# A minibinder for a pithovirus ankyrin repeat protein

The binder covers a mostly helical surface of an ankyrin repeat protein from pithoviruses, where aromatic and aliphatic side chains lie among glutamates, aspartates and lysines. The binder itself has 63 residues and meets this surface with three helices and their adjoining loops. All structures here are computer models, and the effects on binding are predicted from them rather than measured.

Target sequence: METLRKHLSRDTSLYVLEFLINGKADDYISFTLDDIKALKNKITRWGSCLEHAIKIGDMEIIHYVEKYLLDAFLWKDCMKDAADVNNLDLVKYCESRAIMLTKKKKLDSKEWLFCVWHAASRGHLDIVEYAWSRGAKCSAICMYEASWGGYLDVVKYAESVGAINFGECIEVASERGHLNVIKRFWKKCNNMDLREQCRHNAESRDYEEMLEYIELHYYGHYSSF

Starting binder: SEELDEAILEAVDENHPDFRRRQRENGFFRRMSDEFKKEFLREVLRYFYDDDDDIEEWLRSIM

Backbone model:
Amino acid sequence: METLRKHLSRDTSLYVLEFLINGKADDYISFTLDDIKALKNKITRWGSCLEHAIKIGDMEIIHYVEKYLLDAFLWKDCMKDAADVNNLDLVKYCESRAIMLTKKKKLDSKEWLFCVWHAASRGHLDIVEYAWSRGAKCSAICMYEASWGGYLDVVKYAESVGAINFGECIEVASERGHLNVIKRFWKKCNNMDLREQCRHNAESRDYEEMLEYIELHYYGHYSSF
Amino acid sequence: SEELDEAILEAVDENHPDFRRRQRENGFFRRMSDEFKKEFLREVLRYFYDDDDDIEEWLRSIM
Repeated sequence: METLRKHLSRDTSLYVLEFLINGKADDYISFTLDDIKALKNKITRWGSCLEHAIKIGDMEIIHYVEKYLLDAFLWKDCMKDAADVNNLDLVKYCESRAIMLTKKKKLDSKEWLFCVWHAASRGHLDIVEYAWSRGAKCSAICMYEASWGGYLDVVKYAESVGAINFGECIEVASERGHLNVIKRFWKKCNNMDLREQCRHNAESRDYEEMLEYIELHYYGHYSSF
Repeated sequence: SEELDEAILEAVDENHPDFRRRQRENGFFRRMSDEFKKEFLREVLRYFYDDDDDIEEWLRSIM
């Protein structure tokens, strides 16, 4: 796709780019600020331009596109794209634009959902911590996603802010081979059917160290007394 | 339930496109309780909808 410009006239290249931007193409489109300016009267899906610009961190394109995006929902939705590329400054920028357009003092806790989800799934603790400082409250999803990825620092943070879905977390960790998460939560989960499922997962996937840990601690609990 | 799994996948397809693939490859929902799945879906729906009555209607459409 990057060779398209080398083989086509400028007008033909712009026509193809217009189709990709306005269509439902999932491809990672390469475009410049000059391309967007040339197409400004033909673009109908400005959100696609913003998402792309955020993924590459191009502030010139972001500032140009924002003149056409007065929808607070699109800005708050792009926080997840900034989280995917571990760009906390862009998370803050999207938050600021969304707040300005809604004339509220901050985003509601629910509006952080996908930003936290994407950050936790990739282990970006600083973005998770920032979201919490701003009112995010999706600790269970955060802990679950971090457990699936084996990101113990995010797992510990989610626990510290109230997540208690220990059983779900050890189950996905047993499927994924994350012994660090198993060790963290094993004694907090008293569901013996789930513990047996974790043992089976470790055995069937040949996670030898995990199986040894589970068998040694099979009956271990945090005692209530 | 399979209906609840599909509802969650459909609700998040646009915002987390990798999630359906993860379920297909790893059985992501396999050990989640239906109670946890319902709360998870409610959180997703609250992201898109401001009105609890709209959320209730959406939940009724999938049982």

Each design makes one substitution in the baseline, meaning the best binder so far, and is compared with it.

## The surface around target Phe114 and Trp117

What happens with Tyr47Leu? Tyr47, in the binder's third helix, rests against target Phe73, Glu111, Leu113 and Phe114 and hydrogen-bonds to target Asp77.

Prediction: Modelled binding is much weaker. The binder cannot be placed reliably, so the leucine's contacts are unknown. Leucine is hydrophobic, but it lacks the broad ring and the hydroxyl that probably let tyrosine serve both nonpolar and polar neighbours.

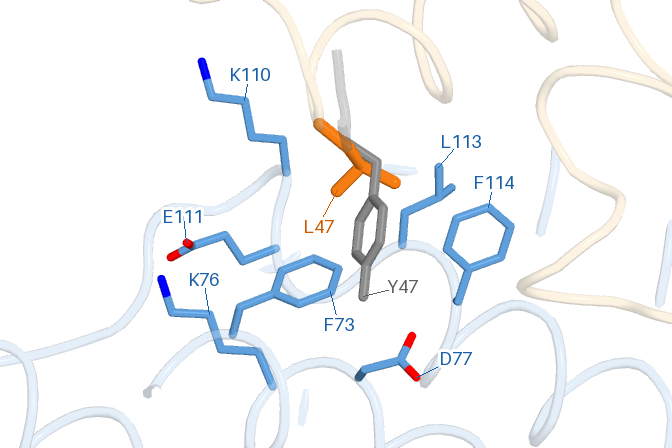
Tyr47Leu, with the old side chain in gray, the new one in orange, and target residues including Phe73, Asp77, Leu113 and Phe114 in blue. In every panel, a dashed line is a polar contact in that particular model; the text follows the consensus of the predictions, so the two can differ.

What does His16Ala do to a binder loop whose histidine lies against target Trp117 and His118?

Prediction: The modelled interaction gets much stronger, and His16Ala joins the baseline. Alanine still touches target Trp117 but no longer His118. Binder Phe28 and Met32 gain contacts with target Glu175 and Glu168, respectively, although hydrogen bonds to target Asp77 and Tyr144 from binder Asn15 and Phe28 disappear. A small side chain may let the loop settle more comfortably, but the contacts alone do not explain the gain.

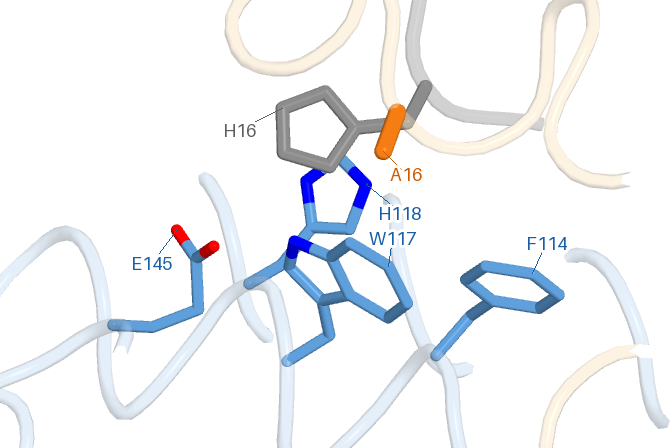
His16Ala beside target Phe114, Trp117, His118 and Glu145.

How does Tyr47Arg fare, putting a positive charge where the binder's tyrosine bonds to target Asp77 and meets Phe73, Glu111, Leu113 and Phe114?

Prediction: This design is expected to be a much weaker binder, and no dependable bound arrangement emerges. Arginine could in principle pair with the nearby acids, but its flexible, charged side chain is probably a poor substitute for a ring among hydrophobic residues.

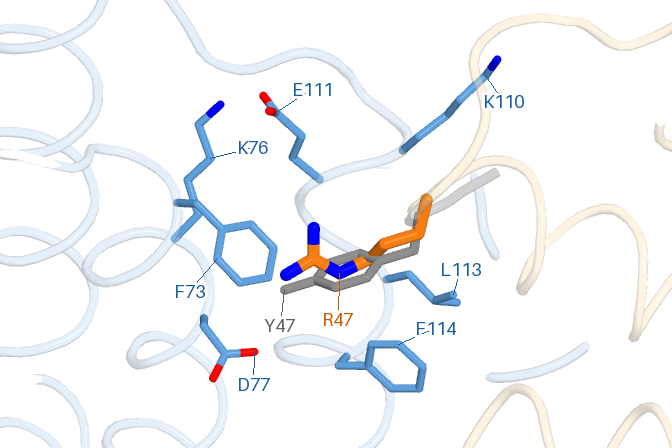
Tyr47Arg among target residues including Phe73, Asp77, Glu111 and Phe114.

What about Tyr47Pro, which exchanges that same ring, and its hydrogen bond to target Asp77, for proline?

Prediction: The substitution is predicted to be strongly deleterious. Proline touches only target Lys110, and neighbouring binder Phe48 loses its contact with target Phe114. Besides giving up the tyrosine's partners, proline lacks a backbone amide hydrogen and may distort the end of the helix.

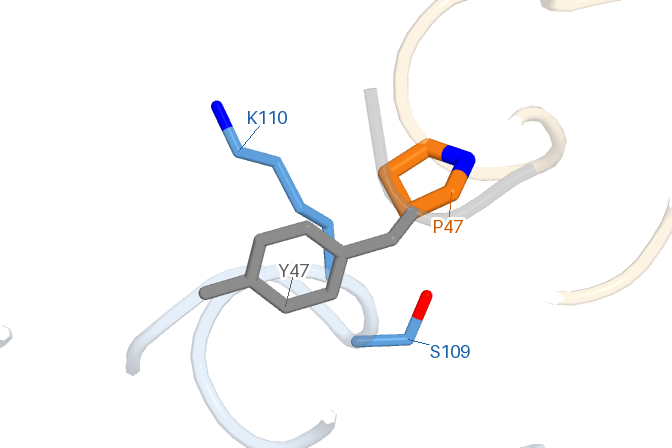
Tyr47Pro near target Ser109 and Lys110, with the old binder laid onto the new pose.

## The binder's second and third helices

What follows from Arg22Trp? In the binder's second helix, Arg22 forms a salt bridge with target Glu145 and leans on target Trp148.

Prediction: Computed binding is far weaker, and the binder's position becomes uncertain. Tryptophan offers a large surface to an aromatic neighbour but cannot form the salt bridge, whose loss is a likely cause.

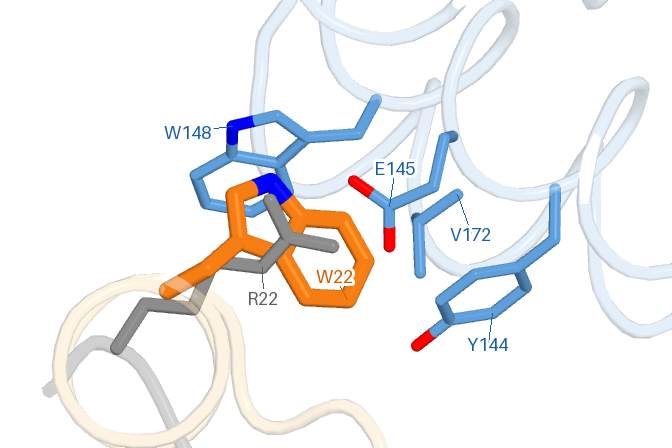
Arg22Trp laid onto the earlier design's pose, with target Tyr144, Glu145, Trp148 and Val172.

How does Glu43Phe affect the binder's third helix, where the glutamate sits against hydrophobic target Ile141?

Prediction: It is predicted to weaken binding. The ring meets target Lys110, Leu113 and Cys138 instead of Ile141, while binder Phe36 loses touch with target Asn165 and Glu168. Accommodating the ring may shift the helix, so that new packing in one place costs packing in another.

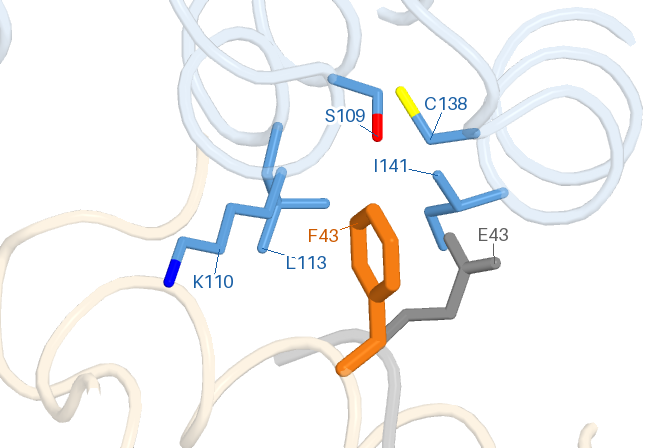
Glu43Phe with target Ser109, Lys110, Leu113, Cys138 and Ile141.

What is the effect of Arg22Glu, which reverses the charge of the binder residue that pairs with target Glu145 and touches Trp148?

Prediction: The modelled interaction gets much weaker, with no trustworthy placement of the binder. Glutamate would probably repel target Glu145. Together with the tryptophan result, this suggests that the site favors a long, positively charged side chain.

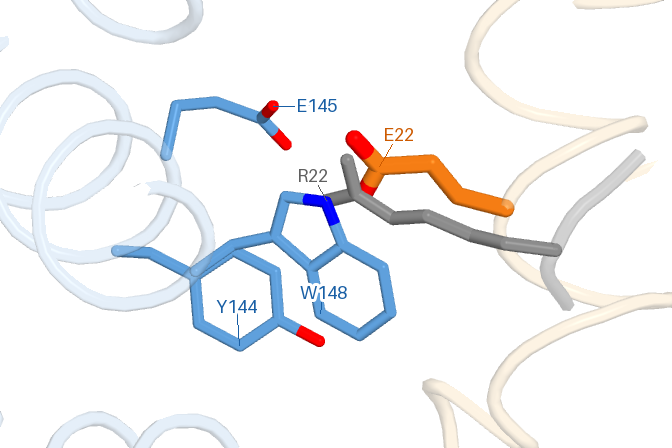
Arg22Glu laid onto the earlier design's pose, beside target Tyr144, Glu145 and Trp148.

What does Val44Ala do, shortening a side chain in the binder's third helix that contacts target Trp117?

Prediction: A much weaker binder is expected. Alanine only grazes target Leu113, and binder Phe28 and Met32 lose their contacts with target Glu175 and Glu168. Other contacts appear, but valine's branched side chain probably fills hydrophobic space that a methyl group cannot.

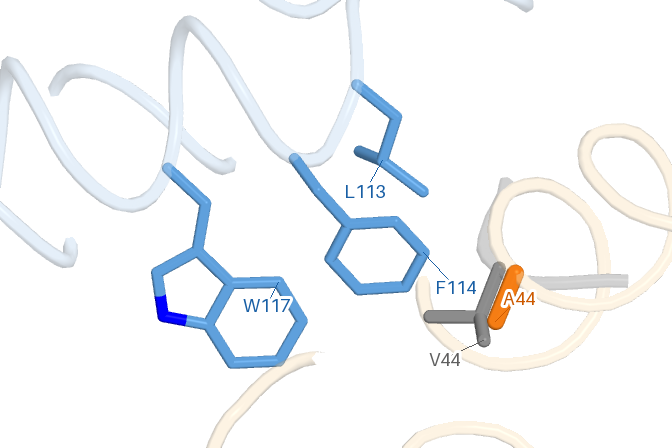
Val44Ala facing target Leu113, Phe114 and Trp117.

## Target Asp77, Lys110 and their neighbours

How does Asn15Asp fare? In the baseline, this binder loop residue touches target Phe114 and makes a backbone hydrogen bond to target His118.

Prediction: Binding is predicted to weaken sharply. Aspartate keeps both contacts and adds a salt bridge to target Lys80, but it also sits close to the negative charge of target Asp77. Binder Asp18 meanwhile loses its salt bridge to target Arg122. The repulsion and that loss plausibly outweigh the new pairing.

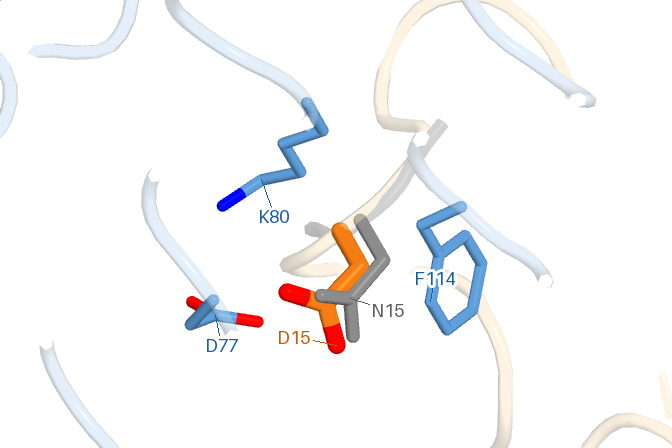
Asn15Asp with target Asp77, Lys80 and Phe114.

What happens when Asp50Asn removes the charge from a binder loop residue that forms a salt bridge with target Lys110?

Prediction: The change is predicted to be highly deleterious. Asparagine hydrogen-bonds to the same lysine, and binder Phe28, Met32 and Phe36 show altered contacts. Since the two side chains are similar in shape, the negative charge is probably what matters here.

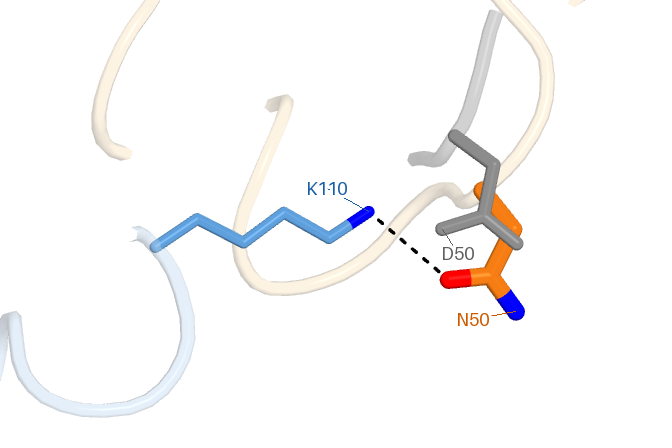
Asp50Asn next to target Lys110.

What comes of Phe48Pro, at the end of the binder's third helix, where the ring lies against target Phe114?

Prediction: Modelled binding is much weaker. The complex is too uncertain to assign contacts. Proline both removes an aromatic contact and constrains the backbone next to binder Tyr47, and either effect could be responsible.

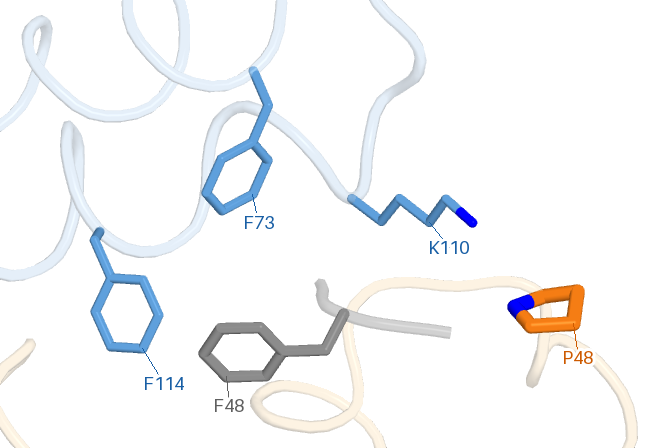
Phe48Pro laid onto the earlier design's pose, with target Phe73, Lys110 and Phe114.

## The surface around target Tyr144 and Glu145

What does Phe28Tyr change by adding a hydroxyl to a binder loop ring that touches target Trp148 and Glu175?

Prediction: The modelled interaction gets weaker. Tyrosine keeps target Trp148, leaves Glu175, hydrogen-bonds to Glu145, and gains both packing and a backbone hydrogen bond with Tyr144. Elsewhere, binder Val44 separates from target Trp117, and binder Asp18 loses its salt bridge to target Arg122. These losses may cost more than the new hydrogen bonds return.

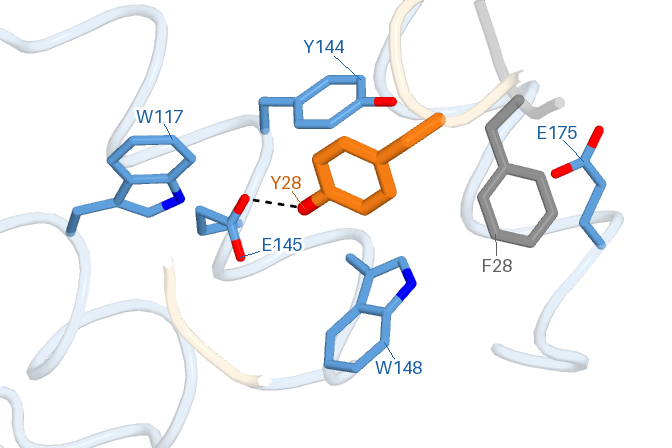
Phe28Tyr with target Trp117, Tyr144, Glu145, Trp148 and Glu175.

And what of Phe40Tyr, the same chemical change in the binder's third helix, where the ring rests on target Trp117 and Ile141?

Prediction: This is expected to be a far weaker binder. Tyrosine retains target Ile141 and hydrogen-bonds to Glu145, but both it and binder Val44 are out of contact with target Trp117. Satisfying the hydroxyl may draw the ring away from the tryptophan, at the expense of hydrophobic packing.

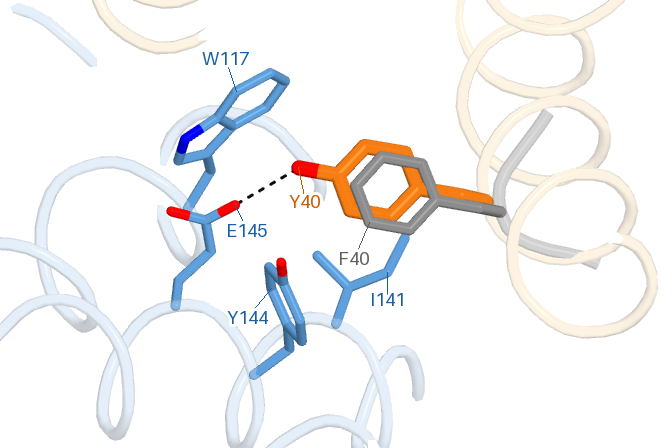
Phe40Tyr among target Trp117, Ile141, Tyr144 and Glu145.

## The third helix and the loops at the rim

What is the result of Glu14Ala, in a binder loop where the glutamate lies near another negative charge, target Asp26?

Prediction: The substitution is predicted to weaken binding greatly. Alanine makes no lasting contact with the target, and losses elsewhere include the salt bridge from binder Asp18 to target Arg122. Removing a repulsion would ordinarily help, so the local contacts do not explain this result.

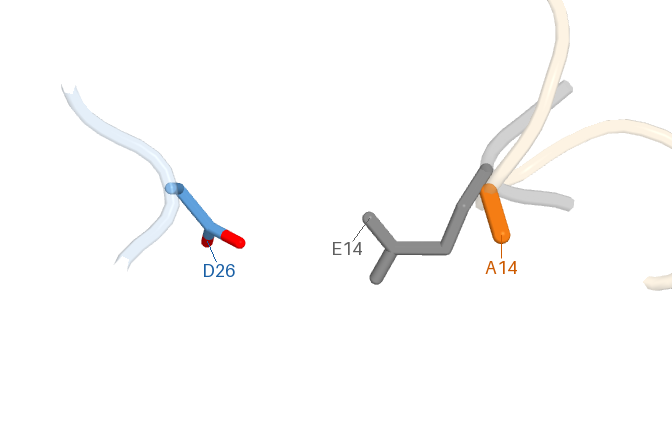
Glu14Ala shown with target Asp26.

How does Tyr47Thr do, offering a smaller hydroxyl-bearing side chain where the binder's tyrosine spans target Phe73, Asp77, Glu111, Leu113 and Phe114?

Prediction: Computed binding is much weaker. Threonine keeps target Leu113 and Phe114 but misses Phe73, Glu111 and the hydrogen bond to Asp77. Its hydroxyl is probably held too close to the backbone to stand in for that of tyrosine.

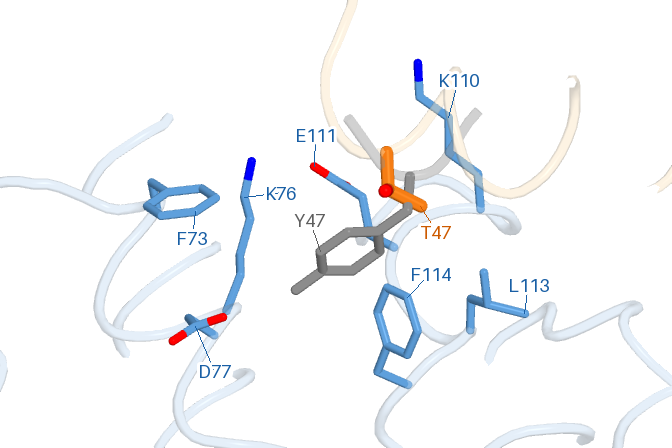
Tyr47Thr with target residues including Phe73, Asp77, Leu113 and Phe114.

What if Tyr47Glu puts an acid in place of the binder ring that covers target Leu113 and Phe114 and bonds to Asp77?

Prediction: A strongly deleterious effect is predicted. Glutamate makes only glancing contact with target Lys110, Glu111, Leu113 and Phe114. Its charge probably suits neither the hydrophobic residues nor the nearby acids, and like the other replacements here it lacks tyrosine's ring.

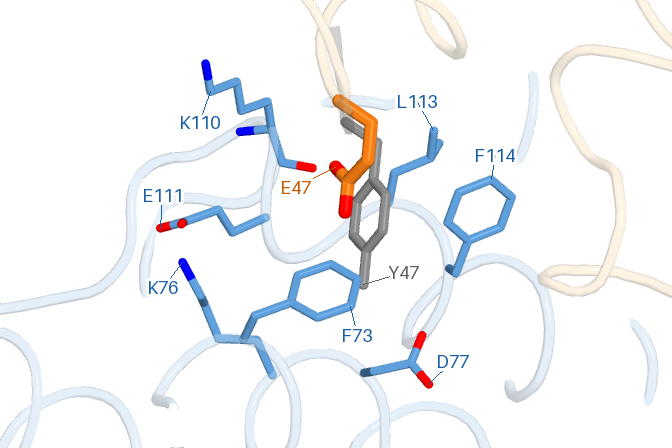
Tyr47Glu beside target residues including Asp77, Lys110, Glu111, Leu113 and Phe114.

What happens with Phe40Met, which puts a flexible, nonpolar chain where the binder's ring meets target Trp117 and Ile141?

Prediction: It is predicted to strengthen binding greatly, and Phe40Met joins His16Ala in the baseline. Methionine keeps target Trp117 and gives up Ile141. Binder Ala16 now reaches target Phe114, and binder Pro17 meets target Trp117 and His118, although some contacts are lost, including that of binder Val12 with Trp117. Unlike tyrosine, methionine has no hydroxyl to satisfy, and it may mould itself to the tryptophan better than either ring.

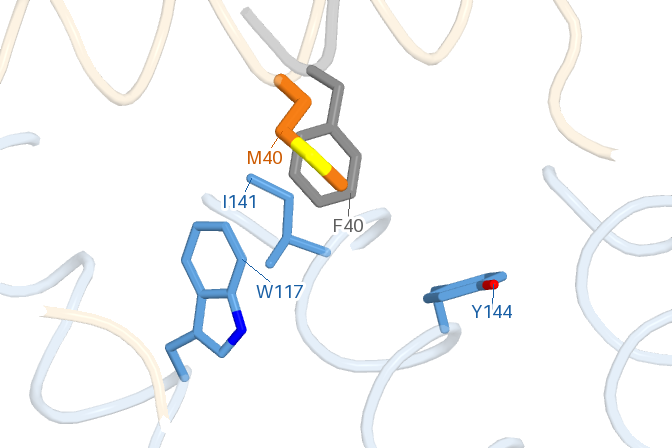
Phe40Met facing target Trp117, Ile141 and Tyr144.

How does Tyr49Leu fare in the loop after the binder's third helix, where the tyrosine makes a backbone hydrogen bond to target Lys110?

Prediction: The modelled interaction gets weaker. Leucine preserves the backbone bond, but binder Pro17 parts from target Trp117 and His118, while binder Val12 returns to Trp117. Nothing at position 49 itself explains the decline, though tyrosine may help indirectly by supporting the binder's shape.

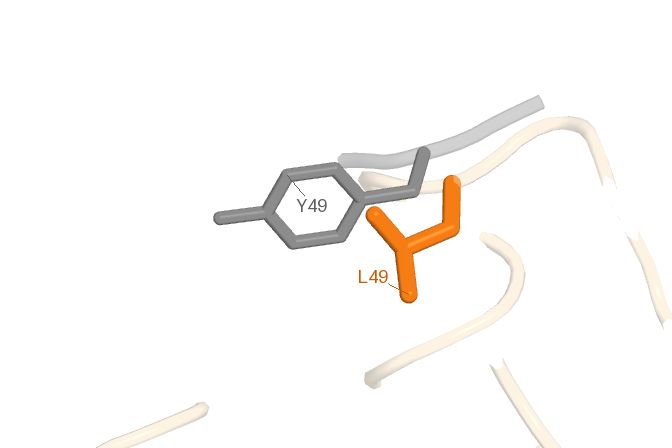
Tyr49Leu, with no target residue close enough to be drawn.

## The interface as a whole

The best design carries His16Ala and Phe40Met and is expected to be a much stronger binder than the starting one.

Final binder: SEELDEAILEAVDENAPDFRRRQRENGFFRRMSDEFKKEMLREVLRYFYDDDDDIEEWLRSIM

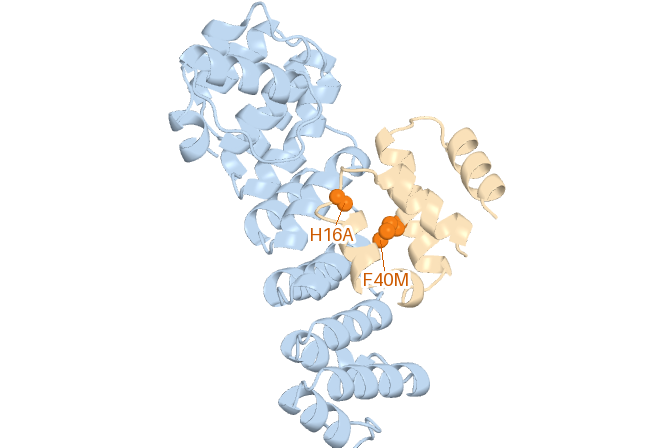
The whole final complex, with the target in pale blue, the binder in pale orange, and the changed side chains, Ala16 and Met40, as orange spheres.

The predictions favor a binder that fits nonpolar side chains closely around target Phe114 and Trp117: a small alanine at binder position 16, a flexible methionine at 40 and a branched valine at 44. At position 47 they favor tyrosine over every replacement tried, probably because it combines broad packing with a hydrogen bond to target Asp77. Phenylalanine is preferred at 28, against target Trp148, and at 48, although each is compared with only one alternative.

Around this core, the predictions favor positive Arg22 on the binder opposite target Glu145, negative Asp50 opposite target Lys110, and neutral Asn15 near target Asp77. They also favor keeping binder Glu14, Glu43 and Tyr49, for less evident reasons. They disfavor proline at the end of the third helix, new acids beside the target's acids, and added hydroxyls that gain a hydrogen bond while packing against target Trp117 is lost.